# Substitutions in an antibody Fv directed at plastocyanin

The target was plastocyanin from Hyphomicrobiales, a member of a family of small copper-binding electron carriers. Its site consisted mostly of loops, where hydrophobic residues and histidines lay among charged side chains.

Target sequence: MTGALLVTGVQATGHLVSQKGRAFQPGSLTIQRGETVVIVNDDSDLLHHLYVESEAFSYDSGDQVPGSRTAVTFPQTGMFQVLCGIHPKMKLNVRVN

Starting Fv: VH: QVQLQESGPGLVKPSETLSLTCTVSGFSEKGYSDHWVRQAPGKGLEWLGVIYSSGYISYNTPFTSRLTISVDTSKNQFSLKLSSVTAADTAVYYCARRKYDSDTHWGQGTLVTVSS VL: EIVLTQSPDFQSVTPKEKVTITCRASQSVDRMLHWYQQKPDQSPKLLIKHASTLASGIPSRFSGSGSGTDFTLTINSLEAEDAATYYCQQTVSVHATFGQGTKLEIK

All structures and effects on binding were computed rather than measured, and may be mistaken. Residues are numbered sequentially along each chain, with the antibody's labelled heavy or light.

In the starting model, heavy Tyr52 and Tyr56 together covered target Leu47, Val65 and Pro66, while heavy Tyr100 lay against target His49. Salt bridges joined heavy Arg98 to target Asp63 and light Asp30 to target Arg22. Light Val92 formed a backbone hydrogen bond with target Leu47.

## Light serine 93 to valine

Changing light serine 93 to valine was predicted to destabilize the complex. The serine, in CDR-L3, had hydrogen-bonded to the backbone of target Asp45. Valine has no hydroxyl, which may have mattered, but the mutant could not be placed reliably on the target. Serine was retained.

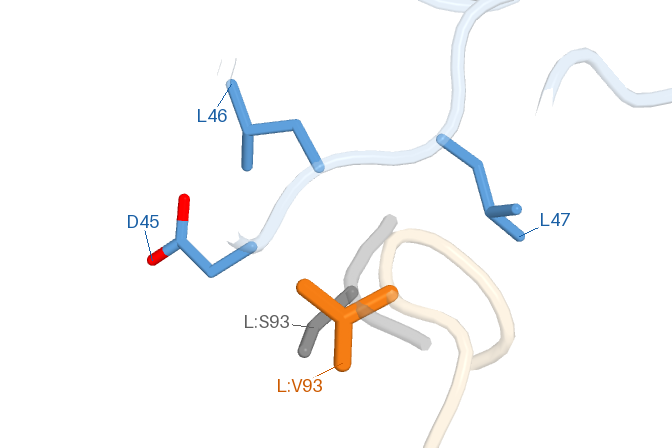
Light serine 93 (gray) to valine (orange), with target Asp45, Leu46 and Leu47 in blue. Dashes in these pictures mark polar contacts in a single prediction; some don't hold up in repeat predictions, and the text doesn't count them.

## Heavy tyrosine 100 to phenylalanine and aspartate 101 to tyrosine

Predicted binding was improved by changing heavy tyrosine 100 to phenylalanine and heavy aspartate 101 to tyrosine, both in CDR-H3. Heavy Phe100 kept the contact with target His49 and added Gly85 and Ile86, a surface that plausibly suited a less polar ring. Heavy Tyr101 grazed target His49, Tyr51 and Asp60, whereas the aspartate had made no lasting contact. Light Asp30 lost contact with target Pro88. Neither substitution could be credited alone, and both were carried forward.

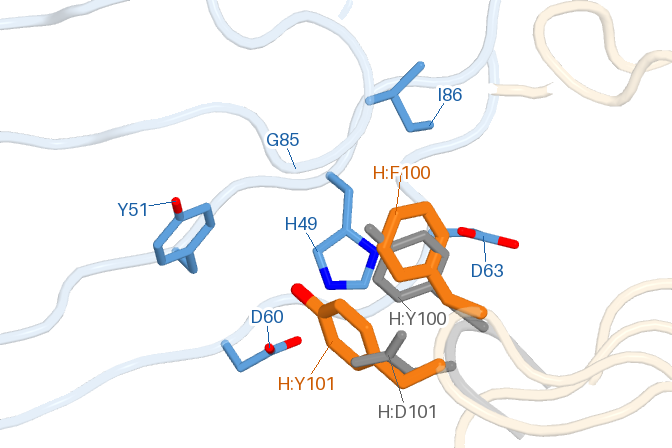
Heavy tyrosine 100 to phenylalanine and aspartate 101 to tyrosine, with target His49, Tyr51, Asp60, Gly85 and Ile86.

## Heavy tyrosine 56 to leucine and light serine 93 to arginine

Combining heavy tyrosine 56 to leucine with light serine 93 to arginine gave a much lower predicted affinity than the best design so far. The pair removed a CDR-H2 ring from target Val65 and Pro66 and replaced the small hydroxyl side chain beside target Asp45 with a long, charged one. No dependable bound structure emerged to show which mattered more, and both were discarded.

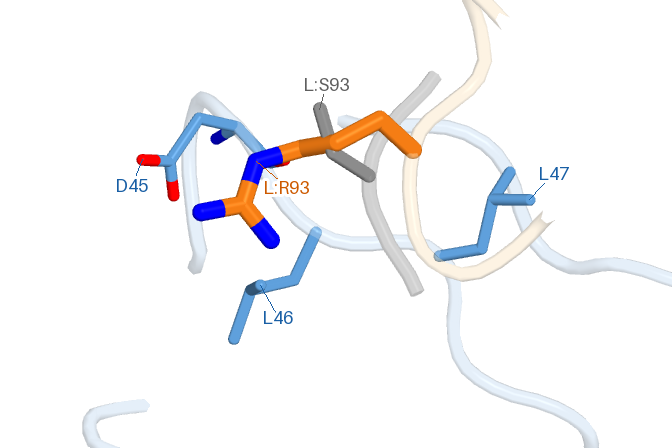
Light serine 93 to arginine, with target Asp45, Leu46 and Leu47.

## Heavy glycine 31 to aspartate

The substitution of heavy glycine 31 to aspartate was predicted to stabilize the complex. This CDR-H1 position, previously without a consistent partner, now rested against target Gly62, and light Asp30 regained target Pro88. No new salt bridge appeared, so added packing seemed a likelier cause than charge. The mutant became the best design so far.

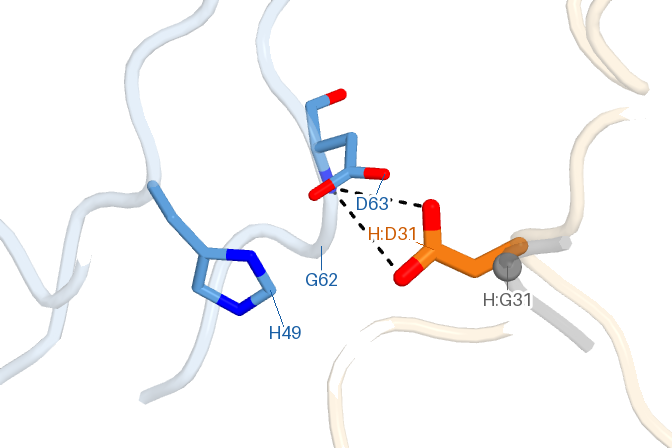
Heavy glycine 31 to aspartate, with target His49, Gly62 and Asp63.

## Light valine 94 to leucine

Changing light valine 94 to leucine reduced predicted binding. The CDR-L3 valine had touched target Leu47 and Pro66 and shared a backbone hydrogen bond with target Asp45. Leucine contacted all three, but that bond disappeared, as did the one from light Ser93. The loop probably sat less well against the target backbone, and valine was kept.

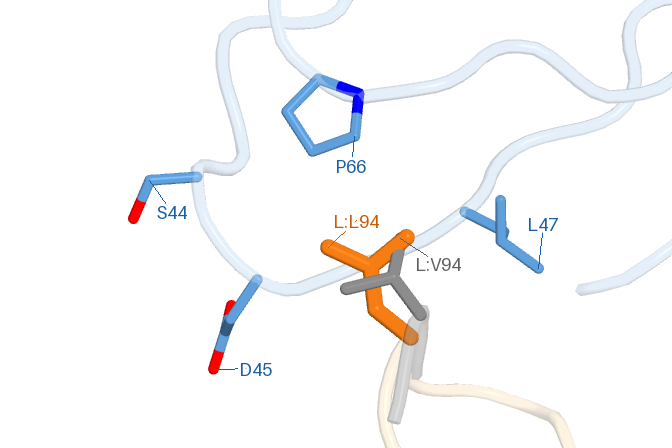
Light valine 94 to leucine, with target Asp45, Leu47 and Pro66.

## Heavy tyrosine 56 to leucine

The mutant with only heavy tyrosine 56 to leucine was expected to be a weaker binder and was set aside. Leucine reached target Val65 but no longer Pro66, and light Asp30 lost its packing against target His87 and Pro88. Aromatic faces pack well against proline, which may explain the advantage of the ring.

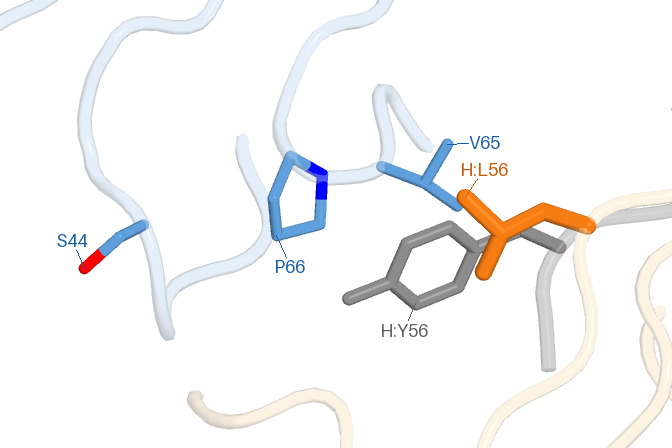
Heavy tyrosine 56 to leucine, with target Ser44, Val65 and Pro66.

## Heavy tyrosine 56 to phenylalanine and light threonine 91 to methionine

Predicted affinity was lower when heavy tyrosine 56 to phenylalanine accompanied light threonine 91 to methionine. Phenylalanine preserved the contacts with target Val65 and Pro66, and methionine, like threonine, only brushed target Leu47. The hydrogen bond from light Ser93 to target Asp45 was lost, suggesting a disturbance of CDR-L3. Neither substitution was kept.

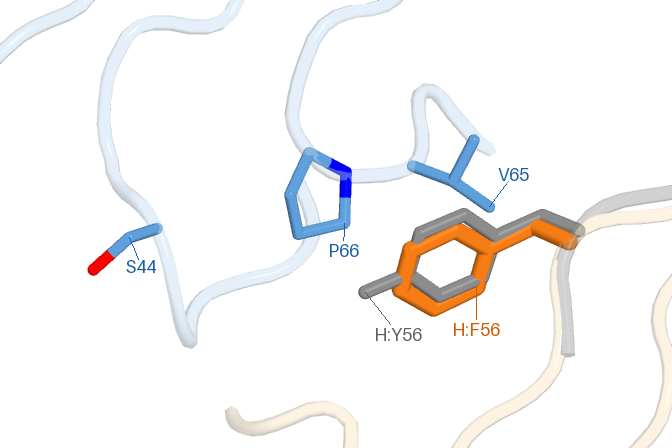
Heavy tyrosine 56 to phenylalanine, with target Ser44, Val65 and Pro66.

## Heavy phenylalanine 100 to leucine and light serine 28 to valine

Heavy phenylalanine 100 to leucine, with light serine 28 to valine, left predicted binding essentially unchanged. Light residue 28, in CDR-L1, bonded to target Arg22 through its backbone, which valine could also do. Leucine held target His49 and Ile86 but released Gly85. Heavy Tyr101, by now hydrogen-bonded to target Asp60, switched to the Gly85 backbone, and heavy Arg98 lost its salt bridge. The pair was not adopted.

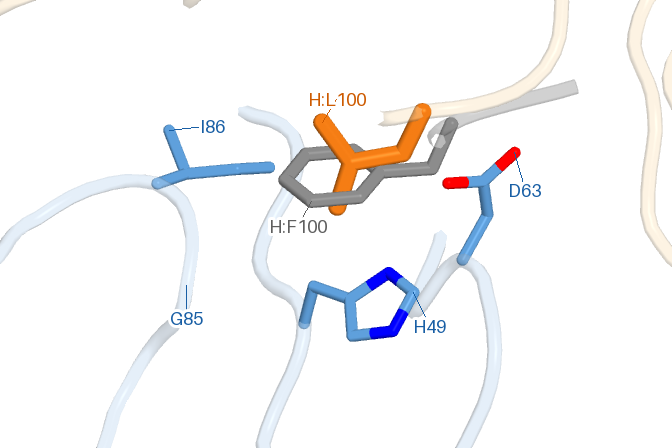
Heavy phenylalanine 100 to leucine, with target His49, Asp63, Gly85 and Ile86.

## Heavy tyrosine 101 to histidine and light serine 93 to asparagine

Together, heavy tyrosine 101 to histidine and light serine 93 to asparagine were predicted to destabilize the complex. Histidine kept the hydrogen bond to target Asp60 but not the larger ring's packing. Asparagine touched target Leu46 instead of bonding to Asp45, and light Asp30 lost target Pro88. Either substitution could have been responsible, and both were dropped.

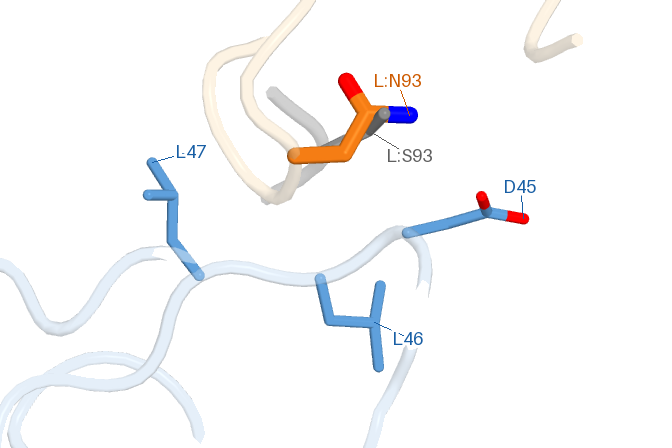
Light serine 93 to asparagine, with target Asp45, Leu46 and Leu47.

## Light valine 94 to histidine

Predicted affinity stayed about the same on changing light valine 94 to histidine. Histidine traded packing against target Leu47 for Asp45 and still met Pro66, while light Asp30 lost target Pro88. Unlike leucine, it preserved the backbone hydrogen bond with target Asp45, suggesting that this bond mattered more than side-chain size. Valine remained in place.

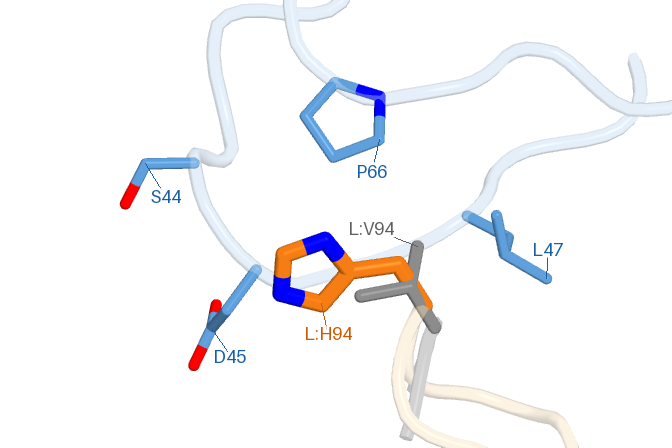
Light valine 94 to histidine, with target Asp45, Leu47 and Pro66.

## Heavy tyrosine 56 to phenylalanine

Alone, heavy tyrosine 56 to phenylalanine had little effect on predicted binding and was not carried forward. The ring still covered target Val65 and Pro66, so the hydroxyl appeared dispensable. This pointed to light Met91, alone or in combination, as the liability in the earlier pair.

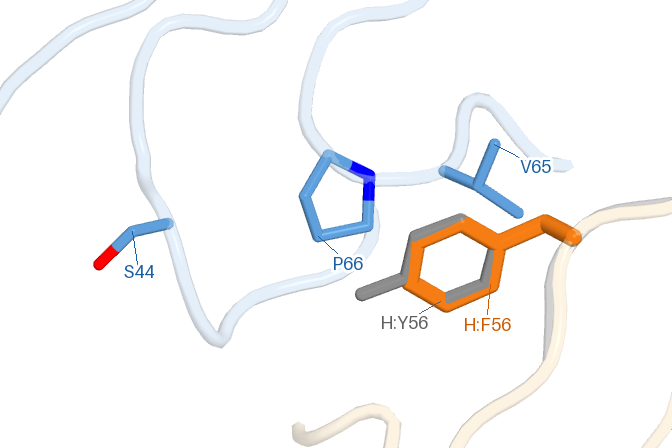
Heavy tyrosine 56 to phenylalanine, beside target Ser44, Val65 and Pro66.

## Heavy phenylalanine 100 to leucine

With heavy phenylalanine 100 to leucine as the only substitution, predicted binding was roughly unchanged. Its contact with target Gly85 was again lost, along with the heavy Arg98 salt bridge and the hold of heavy Tyr101 on target Asp60. Continued packing against target His49 and Ile86, and the new bond from heavy Tyr101 to target Gly85, may have compensated. Phenylalanine was retained.

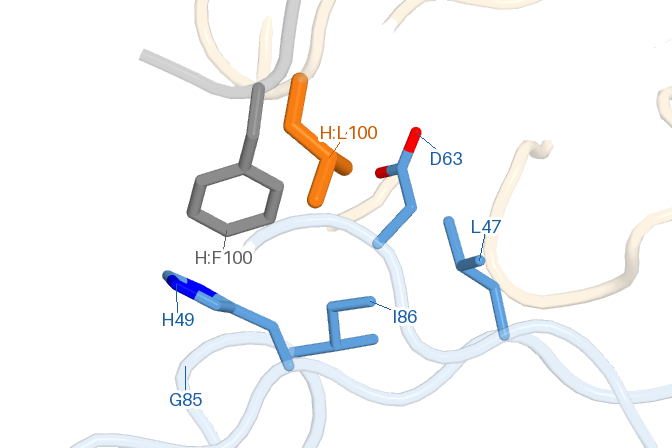
Heavy phenylalanine 100 to leucine, with target Leu47, His49, Asp63, Gly85 and Ile86.

## Heavy serine 54 to threonine and phenylalanine 100 to valine

A much weaker binder was expected from heavy serine 54 to threonine plus heavy phenylalanine 100 to valine. Threonine, in CDR-H2, gave up a marginal contact with target Val65. Valine touched target His49 and Asp63 but was apparently too short to reach Gly85 and Ile86. Heavy Tyr101 shifted from target Asp60 to His49, and heavy Asp31 left target Gly62. The contacts implicated valine, although it was not tested alone, and the pair was rejected.

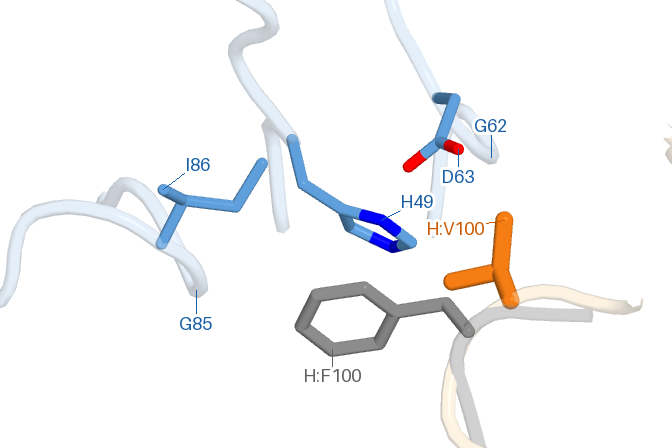
Heavy phenylalanine 100 to valine, with target His49, Gly62, Asp63, Gly85 and Ile86.

## Light aspartate 30 to glutamate and serine 93 to threonine

Light aspartate 30 to glutamate, combined with light serine 93 to threonine, gave a higher predicted affinity. The longer CDR-L1 acid kept the salt bridge to target Arg22 and the contact with His87, while exchanging Pro88 for Ile86. Threonine only skimmed target Asp45, Leu46 and Leu47, so serine's hydrogen bond was not essential in this setting. The contact with target Ile86 may have helped, but the two effects were not separated. This became the best design so far.

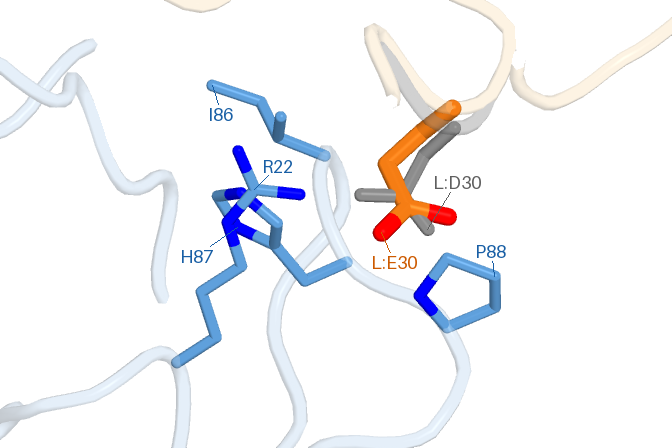
Light aspartate 30 to glutamate, with target Arg22, Ile86, His87 and Pro88.

## Heavy tyrosine 56 to phenylalanine and light threonine 93 to isoleucine

Heavy tyrosine 56 to phenylalanine with light threonine 93 to isoleucine sharply reduced predicted binding. Isoleucine pressed against target Asp45 and Leu46, and phenylalanine kept only target Val65. Heavy Tyr52 moved from target Leu47 to bond with Asp63, while heavy Asp31 and Phe100 lost target Gly62 and Gly85, respectively. Because heavy Phe56 alone had been tolerated in an earlier design, the bulkier, nonpolar isoleucine was the likelier cause. Both were discarded.

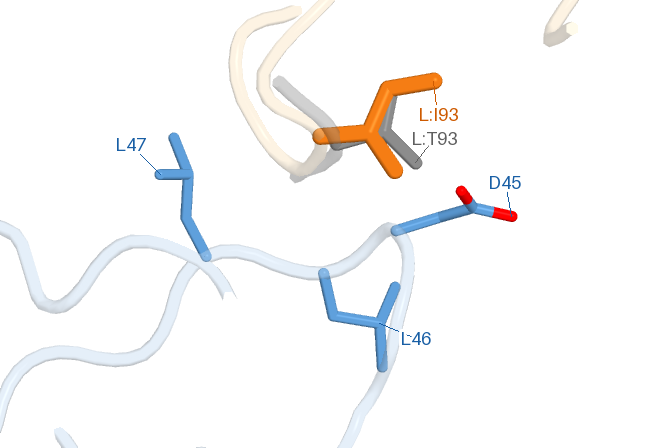
Light threonine 93 to isoleucine, with target Asp45, Leu46 and Leu47.

## The resulting design and the target's preferences

The best design overall carried heavy Asp31, Phe100 and Tyr101 with light Glu30 and Thr93. Its interface was modelled with confidence, and its predicted binding was greatly improved over the start.

Final Fv: VH: QVQLQESGPGLVKPSETLSLTCTVSGFSEKDYSDHWVRQAPGKGLEWLGVIYSSGYISYNTPFTSRLTISVDTSKNQFSLKLSSVTAADTAVYYCARRKFYSDTHWGQGTLVTVSS VL: EIVLTQSPDFQSVTPKEKVTITCRASQSVERMLHWYQQKPDQSPKLLIKHASTLASGIPSRFSGSGSGTDFTLTINSLEAEDAATYYCQQTVTVHATFGQGTKLEIK

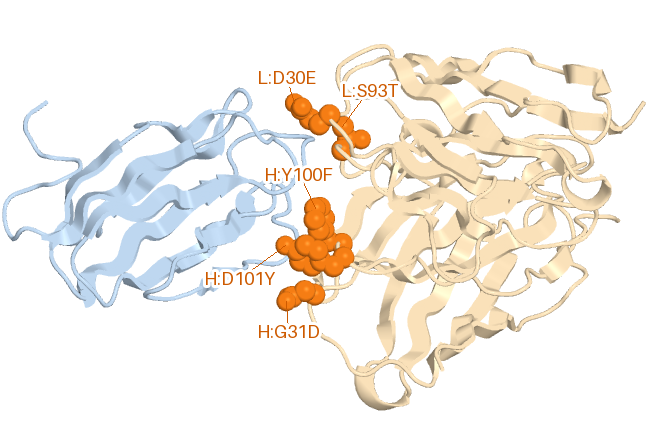
The final complex, with the target pale blue, the Fv pale orange and the substituted side chains as orange spheres.

The predictions favored a hydrophobic residue at heavy 100 long enough to span target His49 and Ile86, either phenylalanine or leucine, and an aromatic ring at heavy 56 over target Val65 and Pro66. Heavy Tyr52 on target Leu47, heavy Asp31 on target Gly62 and heavy Tyr101 on target Asp60 extended this surface. An acid at light 30 paired with target Arg22, and heavy Arg98 with target Asp63, although the latter bridge could be traded for other contacts.

In CDR-L3, the models favored backbone hydrogen bonds from light 92 and 94 to target Leu47 and Asp45, with a small hydroxyl-bearing residue at light 93. They argued against leucine at heavy 56 or light 94 and valine at light 93. On the less certain evidence of paired substitutions, they also disfavored arginine, asparagine or isoleucine at light 93, methionine at light 91 and valine at heavy 100.